A phenylalanine in a loop, followed directly by two glycines, is the most distinctive residue of this site on large ribosomal subunit protein bL27. Around it, loops and strands present a mix of hydrophobic and charged side chains. The binder is a nanobody (VHH). All structures and binding effects described here are computed, and none has been measured in a laboratory.

Target sequence: MAHKKAGGSSRNGRDSEGRRLGVKKFGGEIVVSGNIILRQRGTKYHPGANVGLGKDHTIFATTPGNVKFHKGFRGRMFVSVVAEA

Starting nanobody: QVQLVESGGGLVQAGGSLKVSCAASGRTFSDYDFAWFRQAPGKEREFVSGILPGDLTAYADSVKGRFTISRDNTKNTVSLQMDSLKPEDTAVYYCAAIGTDEDFGNKAESYAYWGQGTQVTVSS

Structure prediction before any mutation:
Amino acid sequence: MAHKKAGGSSRNGRDSEGRRLGVKKFGGEIVVSGNIILRQRGTKYHPGANVGLGKDHTIFATTPGNVKFHKGFRGRMFVSVVAEA
Amino acid sequence: QVQLVESGGGLVQAGGSLKVSCAASGRTFSDYDFAWFRQAPGKEREFVSGILPGDLTAYADSVKGRFTISRDNTKNTVSLQMDSLKPEDTAVYYCAAIGTDEDFGNKAESYAYWGQGTQVTVSS
């Protein structure tokens, strides 16, 4: 049976599921795929290039590169990852 | 242009608390992202905390859980509440600003506007 973890539950402790919102990686910071860049309640920041948006509205890197915060059309805020040399 | 003036620095015992504030004037307060940097003797300026539109905050790992950044749009101030202070937090704390149309970051050279700094000294 491939039910690995046999019903372990881990929703104790707010730090494991109710983590504090905020920016976790800054503009210009080097990231690798999977790094969380920011956690937000809603989509106040939109995903740009080379990032993903999680179901909890977390923005995370999908490629290595440098984080960039920028504005888009009508002043909407975006976060991207730019592969810099 | 925005002018930044820090206040609230001082001497505090390890384990104590201190709040530094940054008053911003000259331009619309909402046009800027704000950050706190600090510089200890013989070291480079390092990012401490920042606050972006939508009340998103950022913290350096070394201060997470101990420092809280906030802004007060009524007073046009950005504040940094520093709790559980350690001797290694001793530094000149600088308020810095960059336009919201610029990249928000943790590199000092990206910021266009700086205050004069306020000294925070944590004694053992």

Residues are numbered sequentially along each chain, not by an antibody scheme. Each round mutates the parent, meaning the best design so far.

## Round 1: p.Ala58Gly

This mutation removes a methyl group from the nanobody's CDR2. The starting design has no reliable placement on the target, so Ala58 has no known partners. The modelled interaction gets weaker. The variant cannot be placed either, leaving the cause unclear.

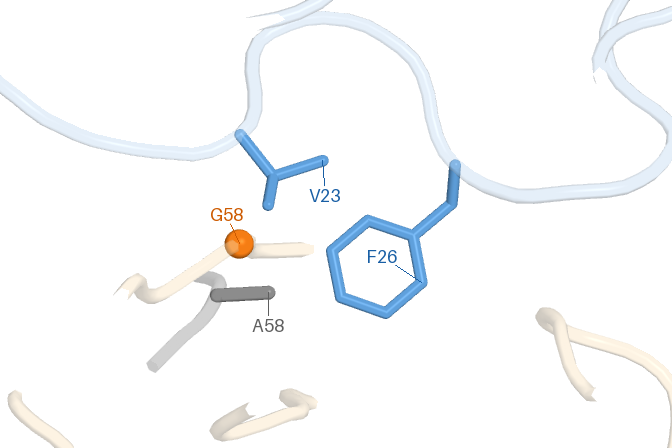
Position 58 in p.Ala58Gly, with the old residue gray, the new one orange, and target Val23 and Phe26 blue. Here and below, any dashes link polar atoms that lie close in one sampled model; the description keeps to bonds found in a majority of the models.

## Round 2: p.Asn106Met

In CDR3, a polar asparagine with no established contacts becomes a flexible, hydrophobic methionine. The change is predicted to destabilize the complex. The binding geometry stays uncertain and offers no explanation.

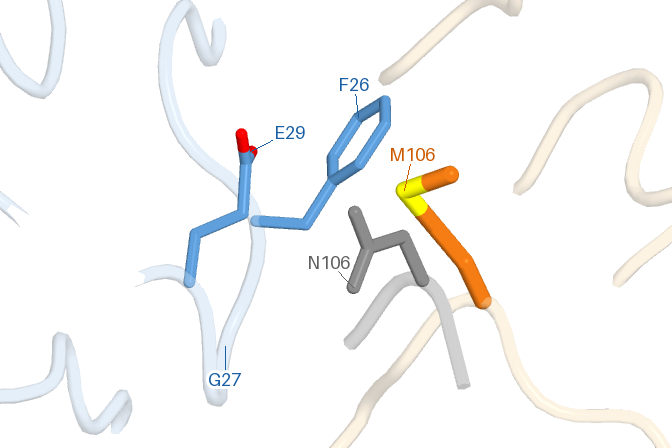
The p.Asn106Met mutation with target Phe26, Gly27 and Glu29.

## Round 3: p.Leu52Tyr + p.Ala58Phe

Two aliphatic CDR2 residues, their partners unknown, become aromatic. The result is a weaker modelled interaction, still without a dependable pose. Added bulk may be a problem, but neither ring is tested alone.

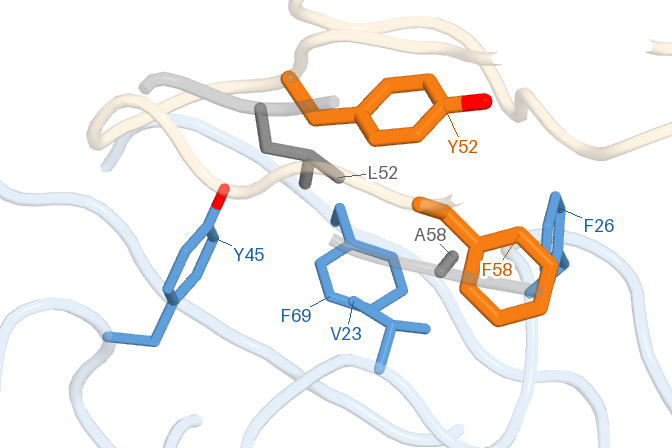
Both p.Leu52Tyr and p.Ala58Phe, with target Val23, Phe26, Tyr45 and Phe69.

## Round 4: p.Leu56Phe

Leu56 in CDR2, also without assignable contacts, trades its branched side chain for a flat ring. This is predicted to destabilize the complex. Both residues are hydrophobic, so size or shape may matter, though the model is too uncertain to show how.

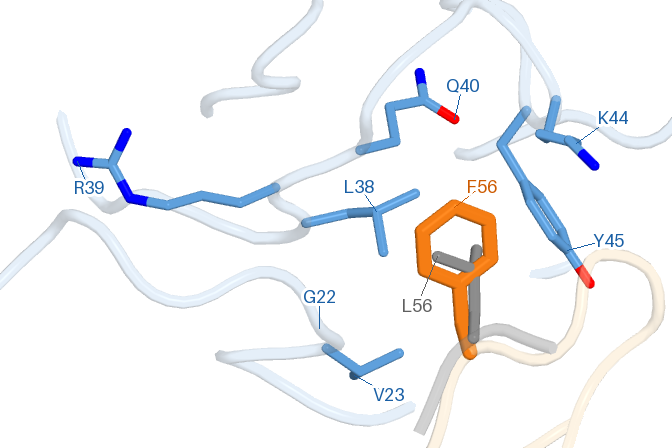
The p.Leu56Phe mutation among target residues including Val23, Leu38, Gln40 and Tyr45.

## Round 5: p.Tyr59Phe + p.Asp101Glu + p.Phe104Ile + p.Gly105Tyr

CDR2 loses a hydroxyl, while CDR3 gets a longer acid, loses a ring at 104 and gains one at 105. What the old residues touch is unknown. Together, the mutations weaken the modelled interaction. No trustworthy pose emerges, and their effects cannot be separated.

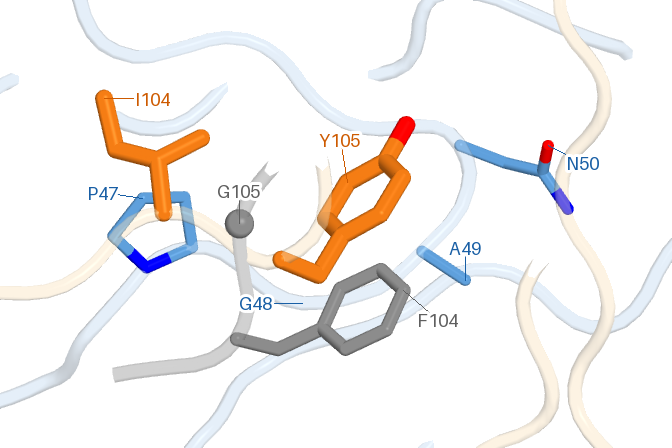
The p.Phe104Ile and p.Gly105Tyr mutations with target Pro47, Gly48, Ala49 and Asn50, the parent overlaid on the new pose.

## Round 6: p.Pro53Ser + p.Thr57Ala + p.Ala58Tyr + p.Asp103Pro

A proline leaves CDR2 and another enters CDR3, while position 57 shrinks and 58 grows. None of the old residues has defined partners. The set is predicted to destabilize the complex. Proline restricts the backbone, so altered loop shapes are a possible cause, but the docking remains unresolved.

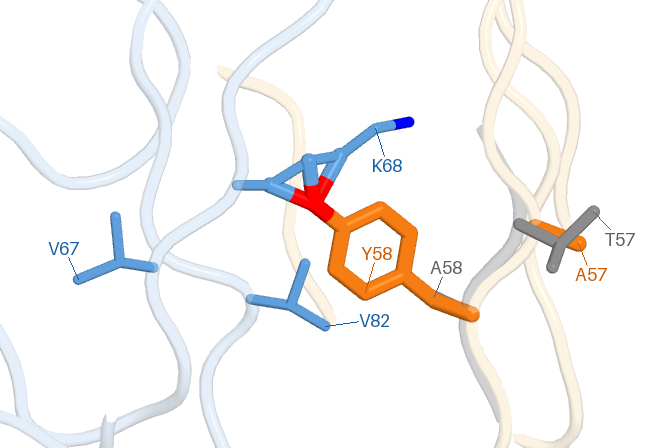
The p.Thr57Ala and p.Ala58Tyr mutations with target Val67, Lys68 and Val82, the parent overlaid on the new pose.

## Round 7: p.Asp101Glu + p.Gly105Arg

Two CDR3 residues with undetermined contacts grow, one into a longer acid and the other into a large cation. The modelled interaction weakens, and there is no reliable geometry from which to infer why.

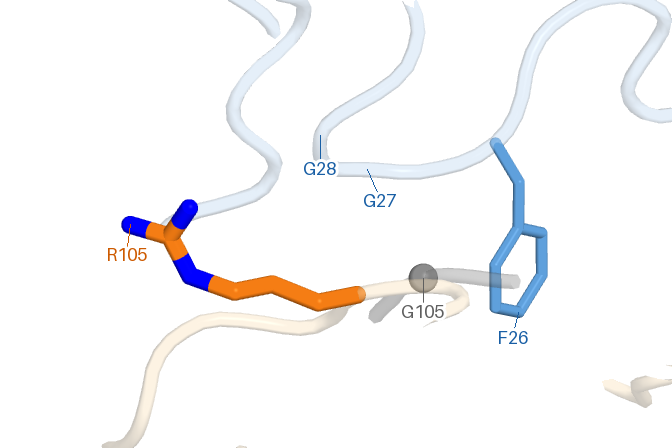
The p.Gly105Arg mutation with target Phe26, Gly27 and Gly28.

## Round 8: p.Lys107Gly

Replacing CDR3 Lys107, whose partners are unknown, removes a positive charge and frees the backbone. Destabilization of the complex is predicted. Extra flexibility could be costly, although the pose is too doubtful to say. The starting design is still the parent.

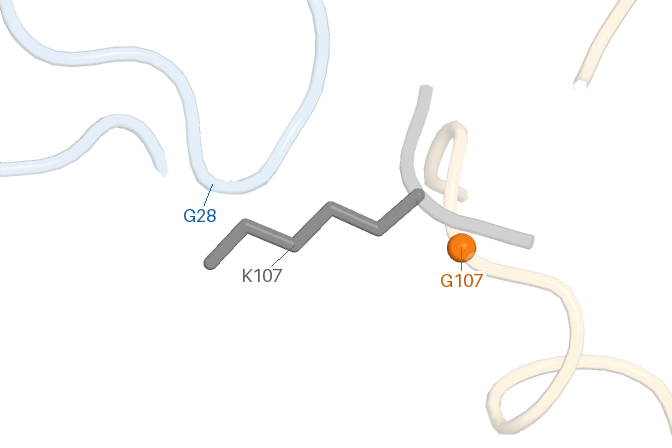
The p.Lys107Gly mutation with target Gly28.

## Round 9: p.Gly105Thr

Gly105 in CDR3, with no defined contacts, becomes a small, beta-branched threonine. The modelled interaction gets stronger, and this variant becomes the parent.

The nanobody now has a credible pose, in which Thr105 only grazes target Phe26 and Gly27. So little contact suggests an indirect effect, perhaps a restriction of CDR3 to a suitable shape. Tyrosine and arginine appeared here only alongside other mutations, so they give no clean comparison.

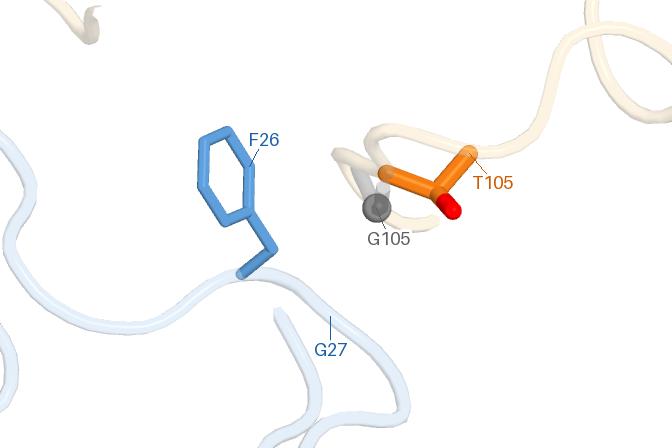
The p.Gly105Thr mutation with target Phe26 and Gly27.

## Round 10: p.Thr57Ala + p.Ala58Gly + p.Asp103Asn + p.Ala112Ser

In the parent, Thr57 shares a backbone hydrogen bond with target Val23, and Ala58 rests against target Val23 and Phe26. Asp103 lies against target Gly27 and Lys68 and hydrogen-bonds to the backbone of target Phe69. Ala112 makes no lasting contact. The combination is predicted to stabilize the complex, and all four mutations carry forward.

Ala57 and Asn103 keep the old contacts, Gly58 touches its neighbours only lightly, and Ser112 stays off the interface. Nanobody Leu56 shifts from target Gly22 and Val23 to Gln40. No single mutation can be credited. Since p.Ala58Gly was unfavorable alone in round 1, either its effect depends on context or the others outweigh it.

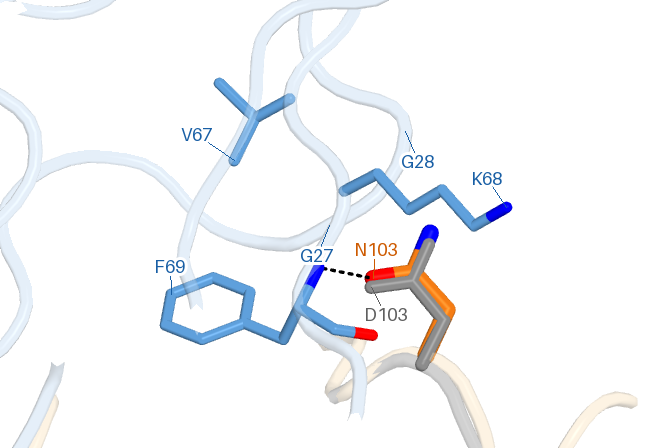
The p.Asp103Asn mutation with target residues including Gly27, Lys68 and Phe69.

## Round 11: p.Gly54Ile + p.Asn106Lys

Gly54 in CDR2 has no consistent partner, while Asn106 in CDR3 leans on target Phe26. With both replaced, the modelled interaction strengthens, giving a new parent.

Ile54 settles against target Lys44 and Tyr45. Lys106 keeps the Phe26 contact and forms a salt bridge with target Glu29, a natural fit for a hydrocarbon stem ending in a positive charge. Either gain may offset the packing lost between nanobody Leu52 and target Phe69, and between nanobody Leu56 and target Tyr45.

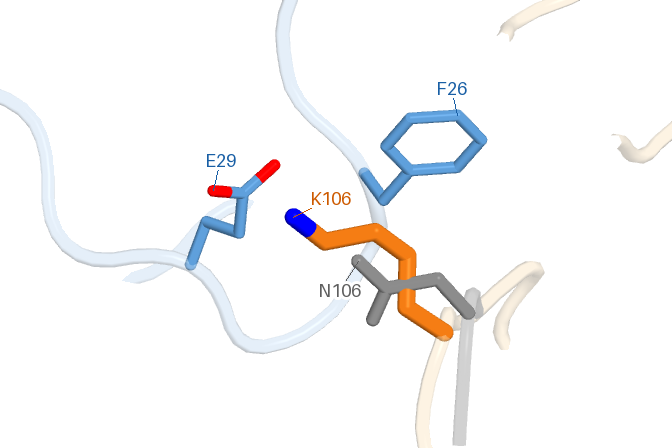
The p.Asn106Lys mutation with target Phe26 and Glu29.

## Round 12: p.Leu56Asn + p.Thr100Asp + p.Phe104Leu + p.Lys106Phe

The parent's Leu56 contacts target Leu38 and Gln40, and its Thr100 hydrogen-bonds to target Lys71. Phe104 sits against target Val23, Phe26 and Phe69 and pairs its backbone with Gly27. Lys106 engages target Phe26 and Glu29. The modelled interaction gets much weaker.

The nanobody can no longer be placed reliably. Reduced hydrophobic packing and loss of the charge facing target Glu29 are plausible causes, but neither is isolated.

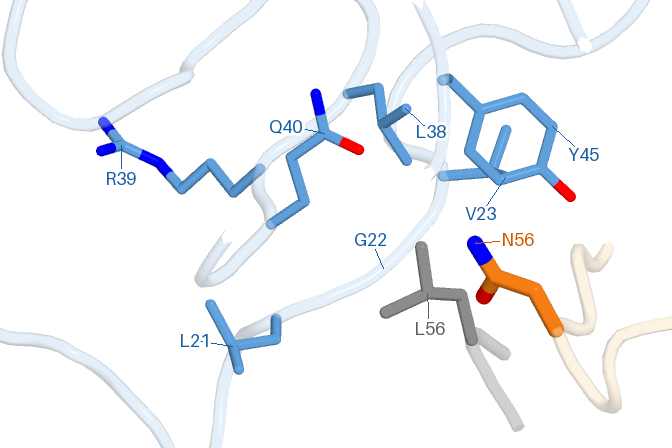
The p.Leu56Asn mutation with target residues including Leu21, Val23, Leu38 and Gln40.

## Round 13: p.Pro53Asp

Pro53 in CDR2 just brushes target Tyr45. Aspartate in its place is predicted to stabilize the complex and is kept.

Asp53 forms a salt bridge with target Lys44. Along the same loop, Leu52 regains target Phe69, Asp55 meets target Leu21, and Leu56 replaces Ile54 against target Lys44. The benefit may come from charge pairing, from releasing proline's backbone constraint, or from both.

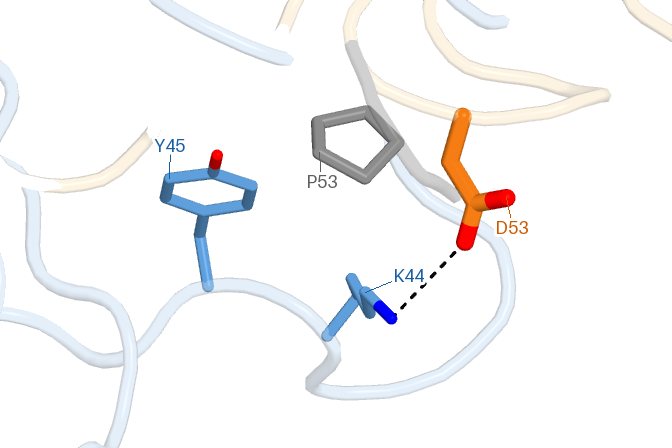
The p.Pro53Asp mutation with target Lys44 and Tyr45.

## Round 14: p.Gly58Ala + p.Lys106Gln

Gly58 scarcely reaches target Val23 and Phe26, while Lys106 lies along Phe26 and pairs with target Glu29. These mutations are predicted to destabilize the complex substantially.

Gln106 retains the ring contact but, being neutral, cannot form the salt bridge. Ala58 presses on target Val23 and Phe26, and nanobody Leu56 moves from target Leu38 and Gln40 to Gly22 and Val23. Nanobody Asp55 leaves target Leu21 for a salt bridge with Lys44. The lost charge and the CDR2 rearrangement could each contribute.

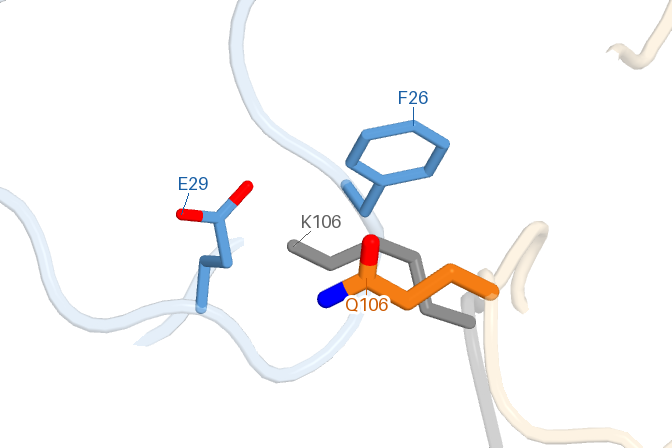
The p.Lys106Gln mutation with target Phe26 and Glu29.

## Round 15: p.Asp53Thr + p.Ala57Thr + p.Lys106Pro + p.Glu109Ala

Asp53 and Lys106 form salt bridges with target Lys44 and Glu29, respectively. Ala57 bonds through its backbone to target Val23, and Glu109 has no persistent partner. A far weaker modelled interaction follows.

Thr53 and Ala109 make no stable contact, Pro106 touches only target Phe26, and Thr57 preserves the backbone bond. The CDR2 packing changes of round 13 are reversed. Losing the salt bridges is the likeliest cause, though proline may also distort CDR3.

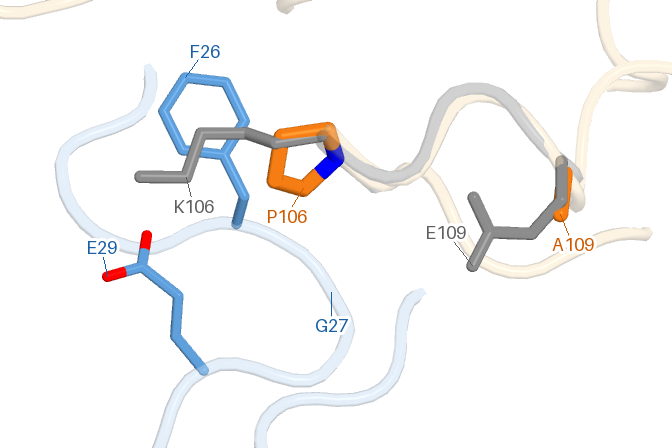
The p.Lys106Pro and p.Glu109Ala mutations with target Phe26, Gly27 and Glu29.

## Round 16: p.Asp33His

Asp33 in CDR1 makes marginal contact with target Tyr45. With histidine there, the modelled interaction gets stronger, and the mutation joins the parent.

His33 only skims target Tyr45 and Met77, so the effect is probably indirect. Nanobody Asp53 exchanges its salt bridge with target Lys44 for a hydrogen bond to Tyr45, and Ile54 gains packing against both. Nanobody Asp55 and Leu56 release target Leu21 and Lys44, respectively. Removing a negative charge may help the acidic CDR2 loop settle.

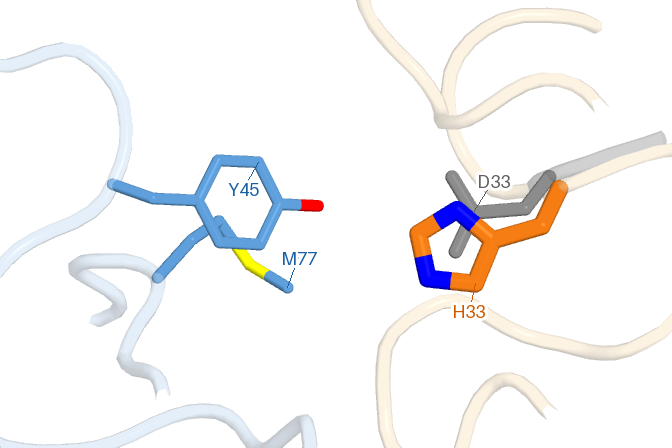
The p.Asp33His mutation with target Tyr45 and Met77.

## Round 17: p.Gly58Ser

Gly58, in faint contact with target Val23 and Phe26, acquires a small polar side chain. This is predicted to destabilize the complex greatly.

Ser58 fits against both residues and hydrogen-bonds to the Val23 backbone, while nanobody Asn103 gains a hydrogen bond to the backbone of target Val67. However, nanobody Lys106 loses its salt bridge with target Glu29. A side chain at 58 may shift the binder enough to break that pairing, at a cost the added contacts do not repay.

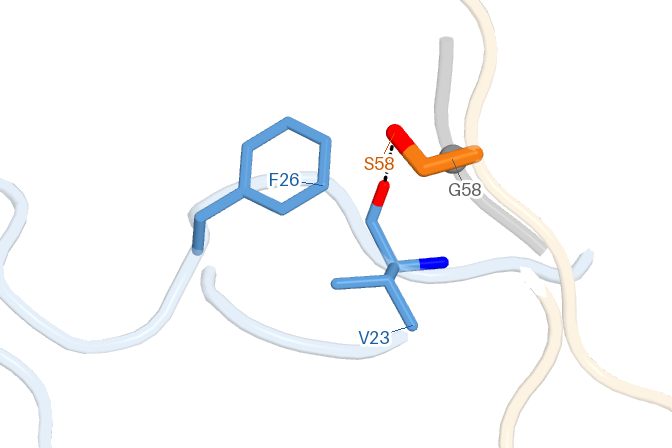
The p.Gly58Ser mutation with target Val23 and Phe26.

## Round 18: p.Leu52Ile

Leu52 nestles among target Val23, Tyr45 and Phe69. Isoleucine has the same size but branches closer to the backbone. The modelled interaction becomes much weaker, and the parent stands.

Ile52 keeps the same partners, but nanobody Ile54 loses target Lys44 and Tyr45. His33 replaces Asp53 as the nanobody's hydrogen-bond partner for Tyr45, while Asp53 and Asp55 form salt bridges with target Lys44. The altered branching probably reshapes CDR2, and the new charge pairs apparently do not compensate.

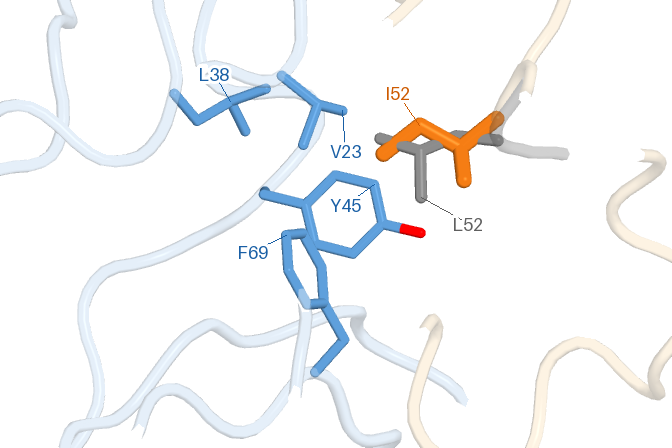
The p.Leu52Ile mutation with target Val23, Leu38, Tyr45 and Phe69.

## The best design and what the target favors

The design from round 16 is the best overall, with a modelled interaction far stronger than at the start. It carries p.Asp33His + p.Pro53Asp + p.Gly54Ile + p.Thr57Ala + p.Ala58Gly + p.Asp103Asn + p.Gly105Thr + p.Asn106Lys + p.Ala112Ser, and its interface is predicted with confidence.

Final nanobody: QVQLVESGGGLVQAGGSLKVSCAASGRTFSDYHFAWFRQAPGKEREFVSGILDIDLAGYADSVKGRFTISRDNTKNTVSLQMDSLKPEDTAVYYCAAIGTDENFTKKAESYSYWGQGTQVTVSS

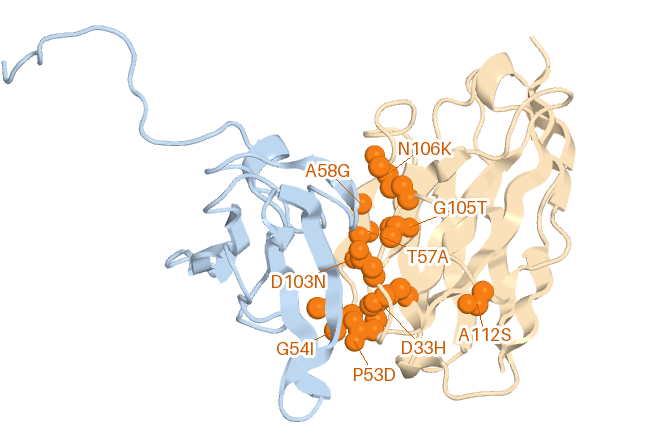
The whole final complex, with the target pale blue, the nanobody pale orange and side chains that differ from the start as orange spheres.

The predictions favor a binder that covers the target's hydrophobic Val23, Phe26 and Phe69. Nanobody Phe104 and Leu52 do this, helped by framework Phe47 against Phe26, while Leu56 covers target Leu21, Gly22, Leu38 and Gln40. Backbone hydrogen bonds join nanobody positions 57 and 104 to target Val23 and Gly27, respectively.

Around that core, the favored CDR3 has a threonine at 105 and a long, positive side chain at 106 that spans target Phe26 and Glu29. Its polar Thr100 and Asn103 bond to target Lys71 and the Phe69 backbone. Near target Lys44 and Tyr45, the favored combination is histidine at 33, aspartate at 53 and a hydrophobic isoleucine at 54.

In this pose, the predictions argue against swapping Leu52 for isoleucine, adding a side chain to Gly58, or breaking the salt bridge to target Glu29. Every variant that loses that bridge has a much weaker modelled interaction, although other things change each time. Even a conservative mutation that adds contacts can be unfavorable in the models when it disturbs those elsewhere.